# A nanobody against a DUF5605 domain

A loop tryptophan is the most distinctive residue of this site on the DUF5605 domain-containing protein from Actinomycetes. Nearby strands carry a methionine, a tyrosine, an arginine and several valines. The structures here were all predicted, and every binding outcome was computed from them rather than measured.

Target sequence: MPDGRIDPLPSDWDAPWGGSGGVQLVYFGFNRPRFRTIVRDPADEWIVDVVDTWGMTVTRVPGVFSGSFRVELPARQFMAIRLTKVLS

Starting nanobody: QVQLQESGGGLVQAGGSLRLSCAASGTISSFNTVGWYRQAPGKERELVAGIPIGGEIGYADSVKSRFTISRDNAKNTVYLQMNSLKPEDTAVYYCAALRLIGPLGVYWGQGTQVTVSS

Structure prediction before any mutation:
């Protein structure tokens, strides 16, 4: 990865997604989301990490996700969600 | 591998100032967020100041207006200017960085002791 830059992706209307190399990321900034519903092509499968960028923690959500799925969040500022595409 | 090294800690009288530095080796330019944390004996580690994704700066309420975080990307260094120090600021101070692009990882420094005497 030349500089670690994340390219913008079309995504949720209230928070921009970015992605590179099978990884997609959304960062919520000052918002305090309790959850985020994510919709992706049902042919794709994803691993989900919830990242507290303020507290410097990463929590893997158990399971593999596809189509429409809900990610619970702790209603804190500076949260992110990272999706990693499962490669076959 | 990224390594973080804190410096600038020491003993200071209440009301005094210290400047902590966190020098990074390796690929700090790939970090997405950096911050300073502290841990006093018998207490949980707490965030002091951070530069989250997007570059907006945040501070713990207990240090707001007294501490200033900054970074110098050309030198791969993060600073914490601590003014008007109080005995309750006594702790080991840690620098940490979070990489979200590429391999996901959290990296911690070894810590530097700050002791504020009354």
């Amino acid at each position: 990865m030349p500089d670690g830059r994340i390219d913008p992706l079309p995504s949720d209307w209230d928070a921009p997604w970015g992605g590179s190399g099978g990884v997609q990321l959304v960062y919520f900034g000052f918002n305090r989301p309790r959850f985020r519903t994510i919709v992706r092509d049902p042919a794709d499968e994803w691993i989900v990490d919830v990242v507290d960028t303020w507290g410097m923690t990463v929590t893997r959500v158990p399971g593999v996700f596809s189509g429409s799925f809900r990610v619970e969040l702790p209603a804190r500022q500076f949260m992110a969600i990272r999706l990693t595409k499962v490669l076959s | 591998q990224v390594q973080l090294q804190e410096s600038g800690g020491g003993l200071v009288q209440a009301g005094g100032s210290l400047r902590l530095s966190c020098a990074a080796s390796g690929t700090i330019s790939s970090f997405n967020t950096v911050g300073w944390y502290r841990q006093a004996p018998g207490k949980e580690r707490e965030l002091v100041a951070g530069i989250p994704i997007g570059g907006e700066i945040g501070y713990a309420d207990s240090v707001k207006s007294r501490f200033t975080i900054s970074r110098d990307n050309a030198k791969n260094t993060v600073y914490l200017q601590m003014n008007s120090l109080k005995p309750e600021d006594t702790a080991v101070y840690y620098c940490a960085a979070l990489r979200l692009i590429g391999p996901l990882g959290v990296y911690w420094g070894q810590g530097t002791q700050v002791t504020v005497s009354s």

Numbering runs sequentially along each chain, not by an antibody scheme. All mutations were in the nanobody, and each variant was compared with its parent, the best design up to that point.

## The three CDR loops

The first variant, E56->L + A96->V, was a poorer predicted binder than the start. It removed a charge from CDR2 and enlarged a small CDR3 residue. Neither design had a reliable placement on the target, so contacts could not explain the difference.

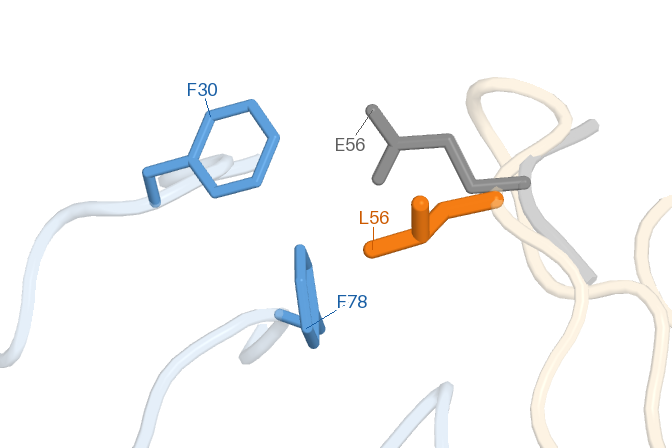
E56->L near target F30 and F78, with the old binder laid onto the new pose; close-ups show old side chains gray, new ones orange and target residues blue. Each close-up shows one of several predicted models, with close polar atoms joined by dashes; the discussion ignores those that don't recur across predictions.

I53->T + L104->M also lowered predicted affinity. A polar side chain entered CDR2 and a more flexible one entered CDR3, but the placement stayed uncertain.

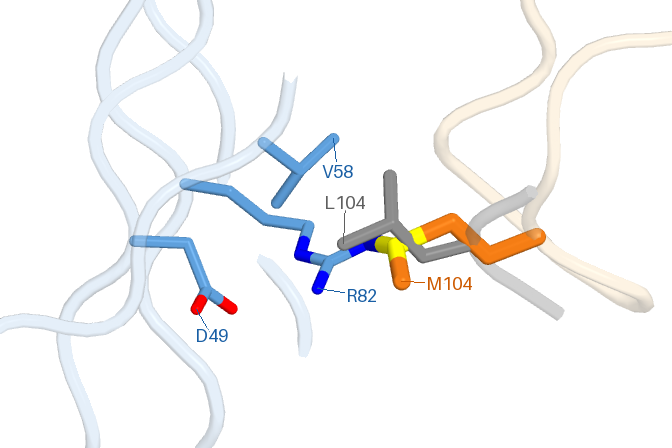
L104->M with target D49, V58 and R82.

S29->Y + G58->A + I101->F left predicted binding about the same. Added bulk in all three loops, including two aromatic rings, did not settle the nanobody anywhere.

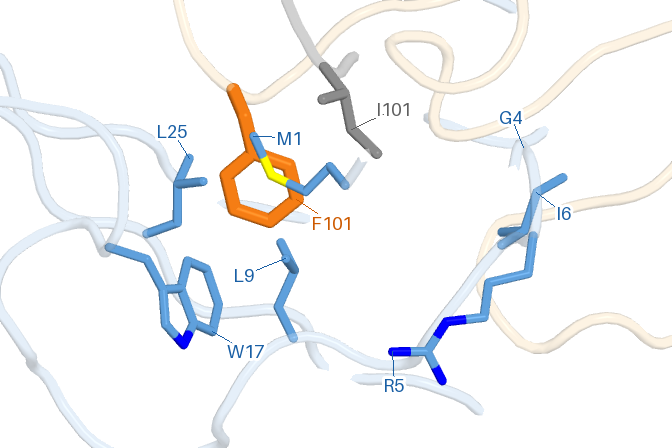
I101->F with target residues including G4, R5, I6, W17 and L25.

G35->E + Y59->P was predicted to weaken binding. An acid replaced a glycine at the end of CDR1 and proline constrained the CDR2 backbone, again without a model firm enough to interpret.

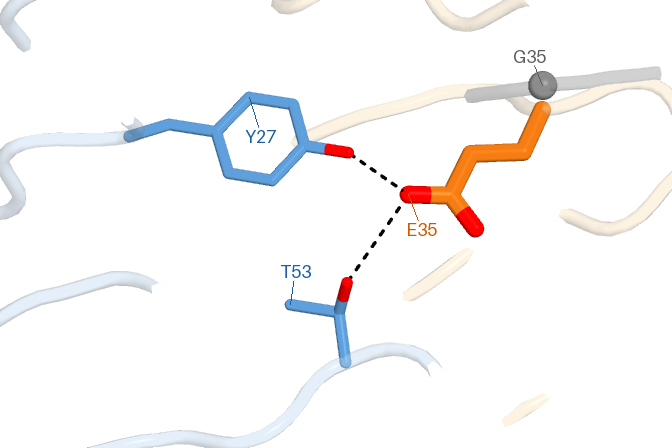
G35->E near target Y27 and T53, with the old binder laid onto the new pose.

With L98->Y + G102->A, predicted affinity was lower. Both mutations enlarged CDR3 residues, and the binding mode remained unresolved.

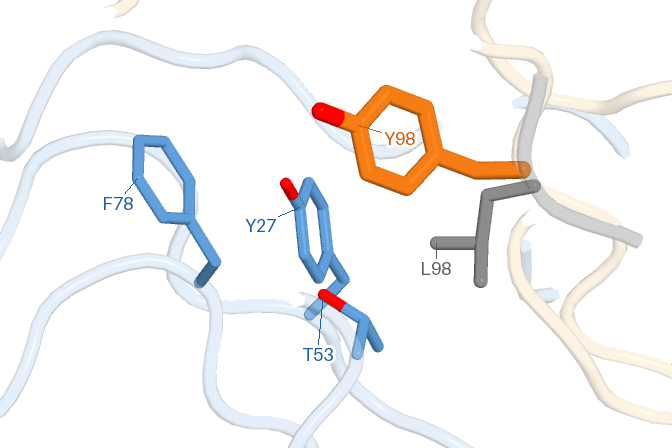
L98->Y near target Y27, T53 and F78, with the old binder laid onto the new pose.

P52->F + L100->I gave a far better predicted binder and became the parent. A well-defined complex appeared. In CDR2, F52 lay against target T53, W54 and F78, a natural setting for an aromatic ring. In CDR3, I100 rested on target L25 and V51 and made a backbone hydrogen bond to target R82. Either mutation, or both, could have been responsible.

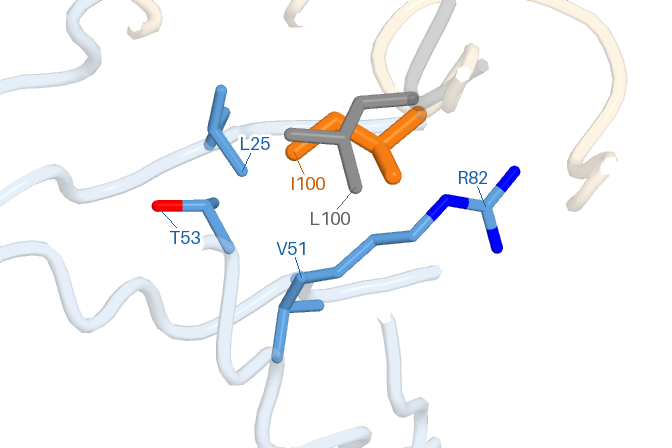
L100->I with target L25, V51, T53 and R82.

## Around target R82 and Y27

Predicted affinity fell with G35->Q + L104->E. Q35 reached the target T53 backbone with a hydrogen bond and leaned on target M56, which glycine had only grazed. E104 exchanged leucine's packing on target V58 and R82 for a salt bridge to R82. Meanwhile, binder T33 and W108 lost target M56, and binder G102 lost its backbone bond to R82. The new polar contacts apparently did not repay those losses.

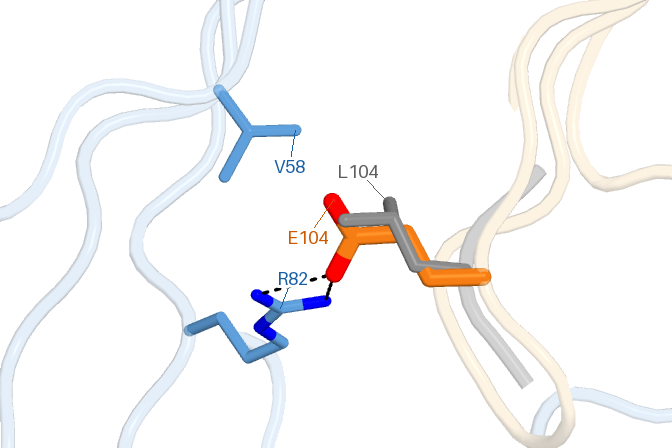
L104->E beside target V58 and R82, with the old binder laid onto the new pose.

E56->S + L104->D was predicted to weaken binding greatly, and the complex was no longer well defined. The parent's E56 had hydrogen-bonded to target Y27 while lying against the rings of Y27, F30 and F78. Serine is probably too short to do both, and aspartate is a poor substitute for leucine beside target V58.

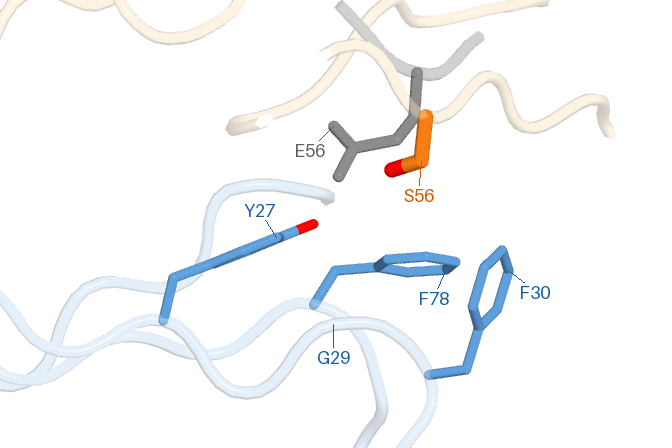
E56->S with target Y27, G29, F30 and F78.

I53->L + G54->S + E56->N made a poorer predicted binder. I53 had covered target W17, L25, Y27 and T53, whereas leucine kept only Y27. S54, like the glycine, hardly engaged the target. N56 retained the hydrogen bond to target Y27 but packed only on F30, suggesting that glutamate's length mattered as well as its polar tip.

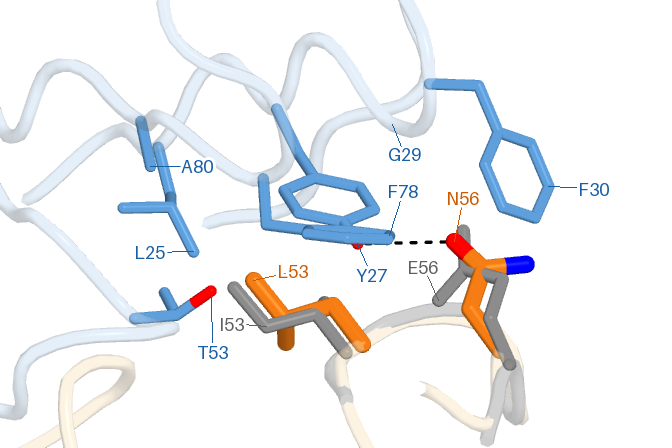
E56->N and I53->L with target residues including L25, Y27, F30, T53 and F78.

## The strand bearing target M56 and the loop beside it

L98->M + G102->R raised predicted affinity and was carried forward. L98 had contacted target T53 and M56, while the longer, unbranched methionine stretched across V51, M56, T57 and V58. R102 lay on target V23, which binder I101 now touched too, and the backbone bond to target R82 passed from binder position 102 to 101. Framework Y37 gained a hydrogen bond to the target T53 backbone. Broader nonpolar coverage plausibly helped.

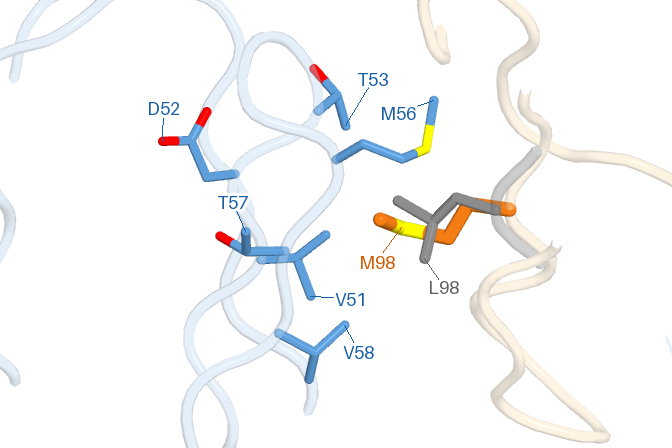
L98->M with target V51, T53, M56, T57 and V58.

S29->A + T33->V made no clear difference to predicted binding, so the parent stayed. Neither residue at 29 held a steady contact, and valine sat on target T53 and M56 much as the similarly shaped threonine had. Binder Y37 lost its hydrogen bond and M98 lost target T57 and V58, at no evident net cost.

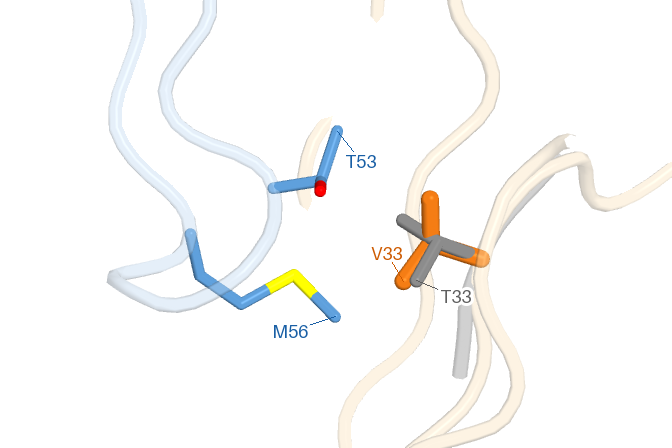
T33->V with target T53 and M56.

G58->M + A97->E was predicted to weaken binding. Methionine reached target F30, W54 and F78, where glycine had merely brushed W54, and E97 stayed as marginal to target M56 as alanine. Binder M98 gained target T53, but binder I53 lost it, T33 lost target M56 and Y37 lost its hydrogen bond. The added bulk or the unpartnered charge may have disturbed the fit.

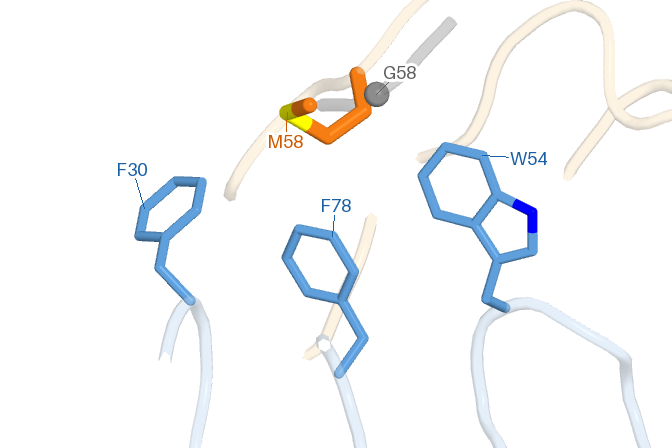
G58->M with target F30, W54 and F78.

Predicted affinity was far lower for F52->Y + E56->V + A96->L, which had no dependable placement. All three positions had been in contact: F52 with target T53, W54 and F78, E56 with target Y27, F30 and F78, and A96 with target M56. An extra hydroxyl, a lost hydrogen bond or crowding by leucine could each have contributed.

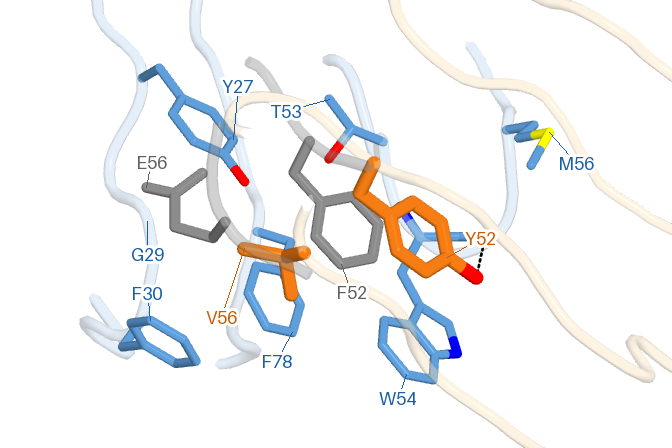
F52->Y and E56->V with target residues including Y27, F30, T53, W54 and F78.

## The target's N-terminal loop and the CDR3 tip

S29->A + I100->L + I101->G was predicted to strengthen binding and became the parent. L100 kept isoleucine's contacts and added packing on target R82. G101 gave up packing on target S20, V23 and L25, kept its backbone bond to R82 and paired with the backbone of target G4. A29, unlike serine, made a backbone bond to target R5. Binder N32 bonded to the target I6 backbone and binder I53 reached target P8, although binder R71 came near the like-charged R5.

Removing the side chain at 101 may have let the target's N-terminal loop approach, since S29->A had made no such contact earlier. The complex also survived restoring leucine at 100, hinting that F52 had been the more important of that earlier pair.

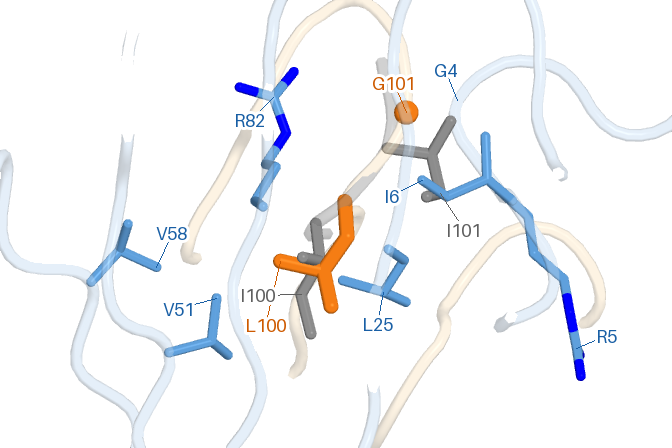
I100->L and I101->G with target residues including G4, R5, L25, V51 and R82.

S30->P + L100->P + L104->F produced a much poorer predicted binder, with a shifted pose. P30 lost serine's light contact with target D3, G4 and R5. P100 kept target L25 and the backbone bond to R82 but stopped packing on V51 and R82, while F104 retained leucine's partners. Binder N32 and Y37 lost their hydrogen bonds and I53 left target P8. The prolines may have distorted the loops, though the larger F104 could also have contributed.

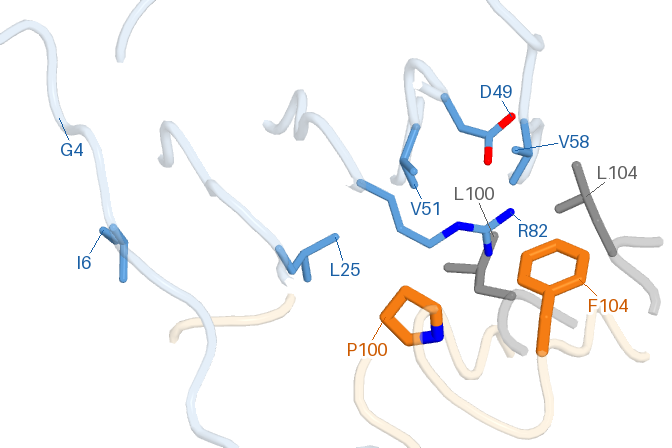
L100->P and L104->F with target residues including L25, V51, V58 and R82.

A29->Q + N32->D + L100->F sharply lowered predicted affinity. Q29 lost the bond to target R5. D32 only skimmed target R5 and I6 despite its complementary charge, perhaps because aspartate cannot donate asparagine's hydrogen bond. F100 held target L25, V51 and the backbone bond, but packed on T53 instead of R82. Binder Y37 also lost its hydrogen bond, and E56 left target F78.

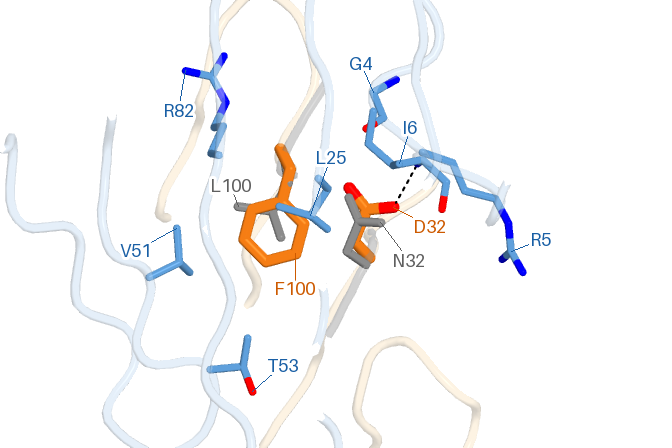
L100->F and N32->D with target residues including R5, I6, L25, V51 and R82.

Predicted binding was essentially unchanged by Y59->W + R102->H, which was not kept. Either ring at 59 only grazed target W54. Histidine gave up arginine's bond to the target G21 backbone and its packing on G21 and V23, lightly touching D3 and G4 instead, and binder L100 stopped packing on target R82. Those contacts therefore seemed dispensable.

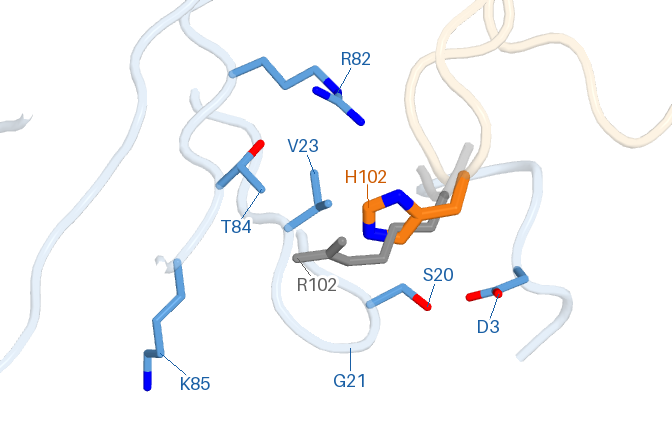
R102->H with target residues including D3, G21, V23 and R82.

L100->W + G101->H was a poorer predicted binder. Tryptophan spread across target W17, G18, G19, V23 and L25, keeping the backbone bond to R82 but leaving V51. H101 traded glycine's bonds to target G4 and R82 for bonds to S20 and packing on V23. Binder R102 also reached target S20, and I53 moved from target P8 to W17, while N32 lost target I6. The new contacts apparently did not compensate for releasing the N-terminal loop.

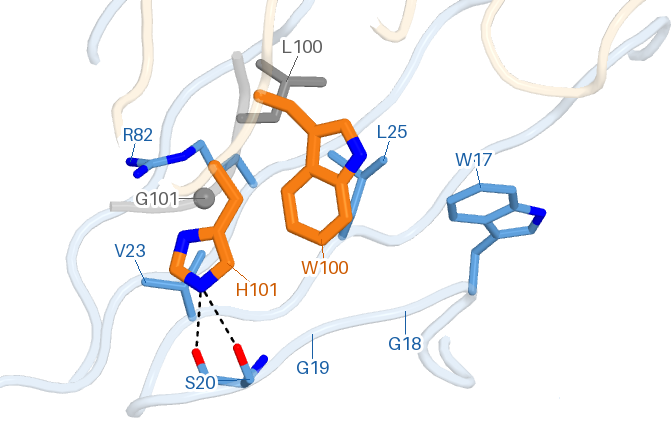
L100->W and G101->H with target residues including W17, S20, V23, L25 and R82.

## The whole interface

The best design carried S29->A + P52->F + L98->M + I101->G + G102->R. It had a confidently modelled interface and far higher predicted affinity than the start.

Final nanobody: QVQLQESGGGLVQAGGSLRLSCAASGTIASFNTVGWYRQAPGKERELVAGIFIGGEIGYADSVKSRFTISRDNAKNTVYLQMNSLKPEDTAVYYCAAMRLGRPLGVYWGQGTQVTVSS

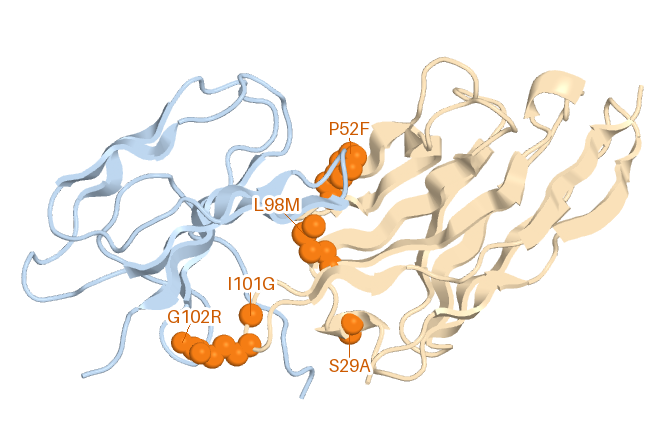
The final complex, with the target pale blue, the binder pale orange and side chains that differ from the start as orange spheres.

The predictions favored close nonpolar coverage of this target, though paired and triple mutations left each individual preference an inference. Phenylalanine at binder 52 suited target W54 and F78, with framework L47 also on W54. Target M56 was surrounded by binder T33, Y37, A96, M98, V106 and W108. Medium aliphatic side chains at binder 98, 100 and 104 covered target L25, V51 and V58.

Around that core, the models favored isoleucine at binder 53 and glutamate at 56 against target Y27, and backbone bonds from CDR3 to target R82. Alanine at binder 29, asparagine at 32 and glycine at 101 accompanied a close fit to the target's N-terminal loop. Binder positions 33, 59 and 102 appeared tolerant of the substitutions tried.

The predictions disfavored variants with acids at binder 32 or 104, even near a target arginine, or with glutamate replaced at 56. They also went against proline or aromatic rings at 100 and larger residues at 35 or 96.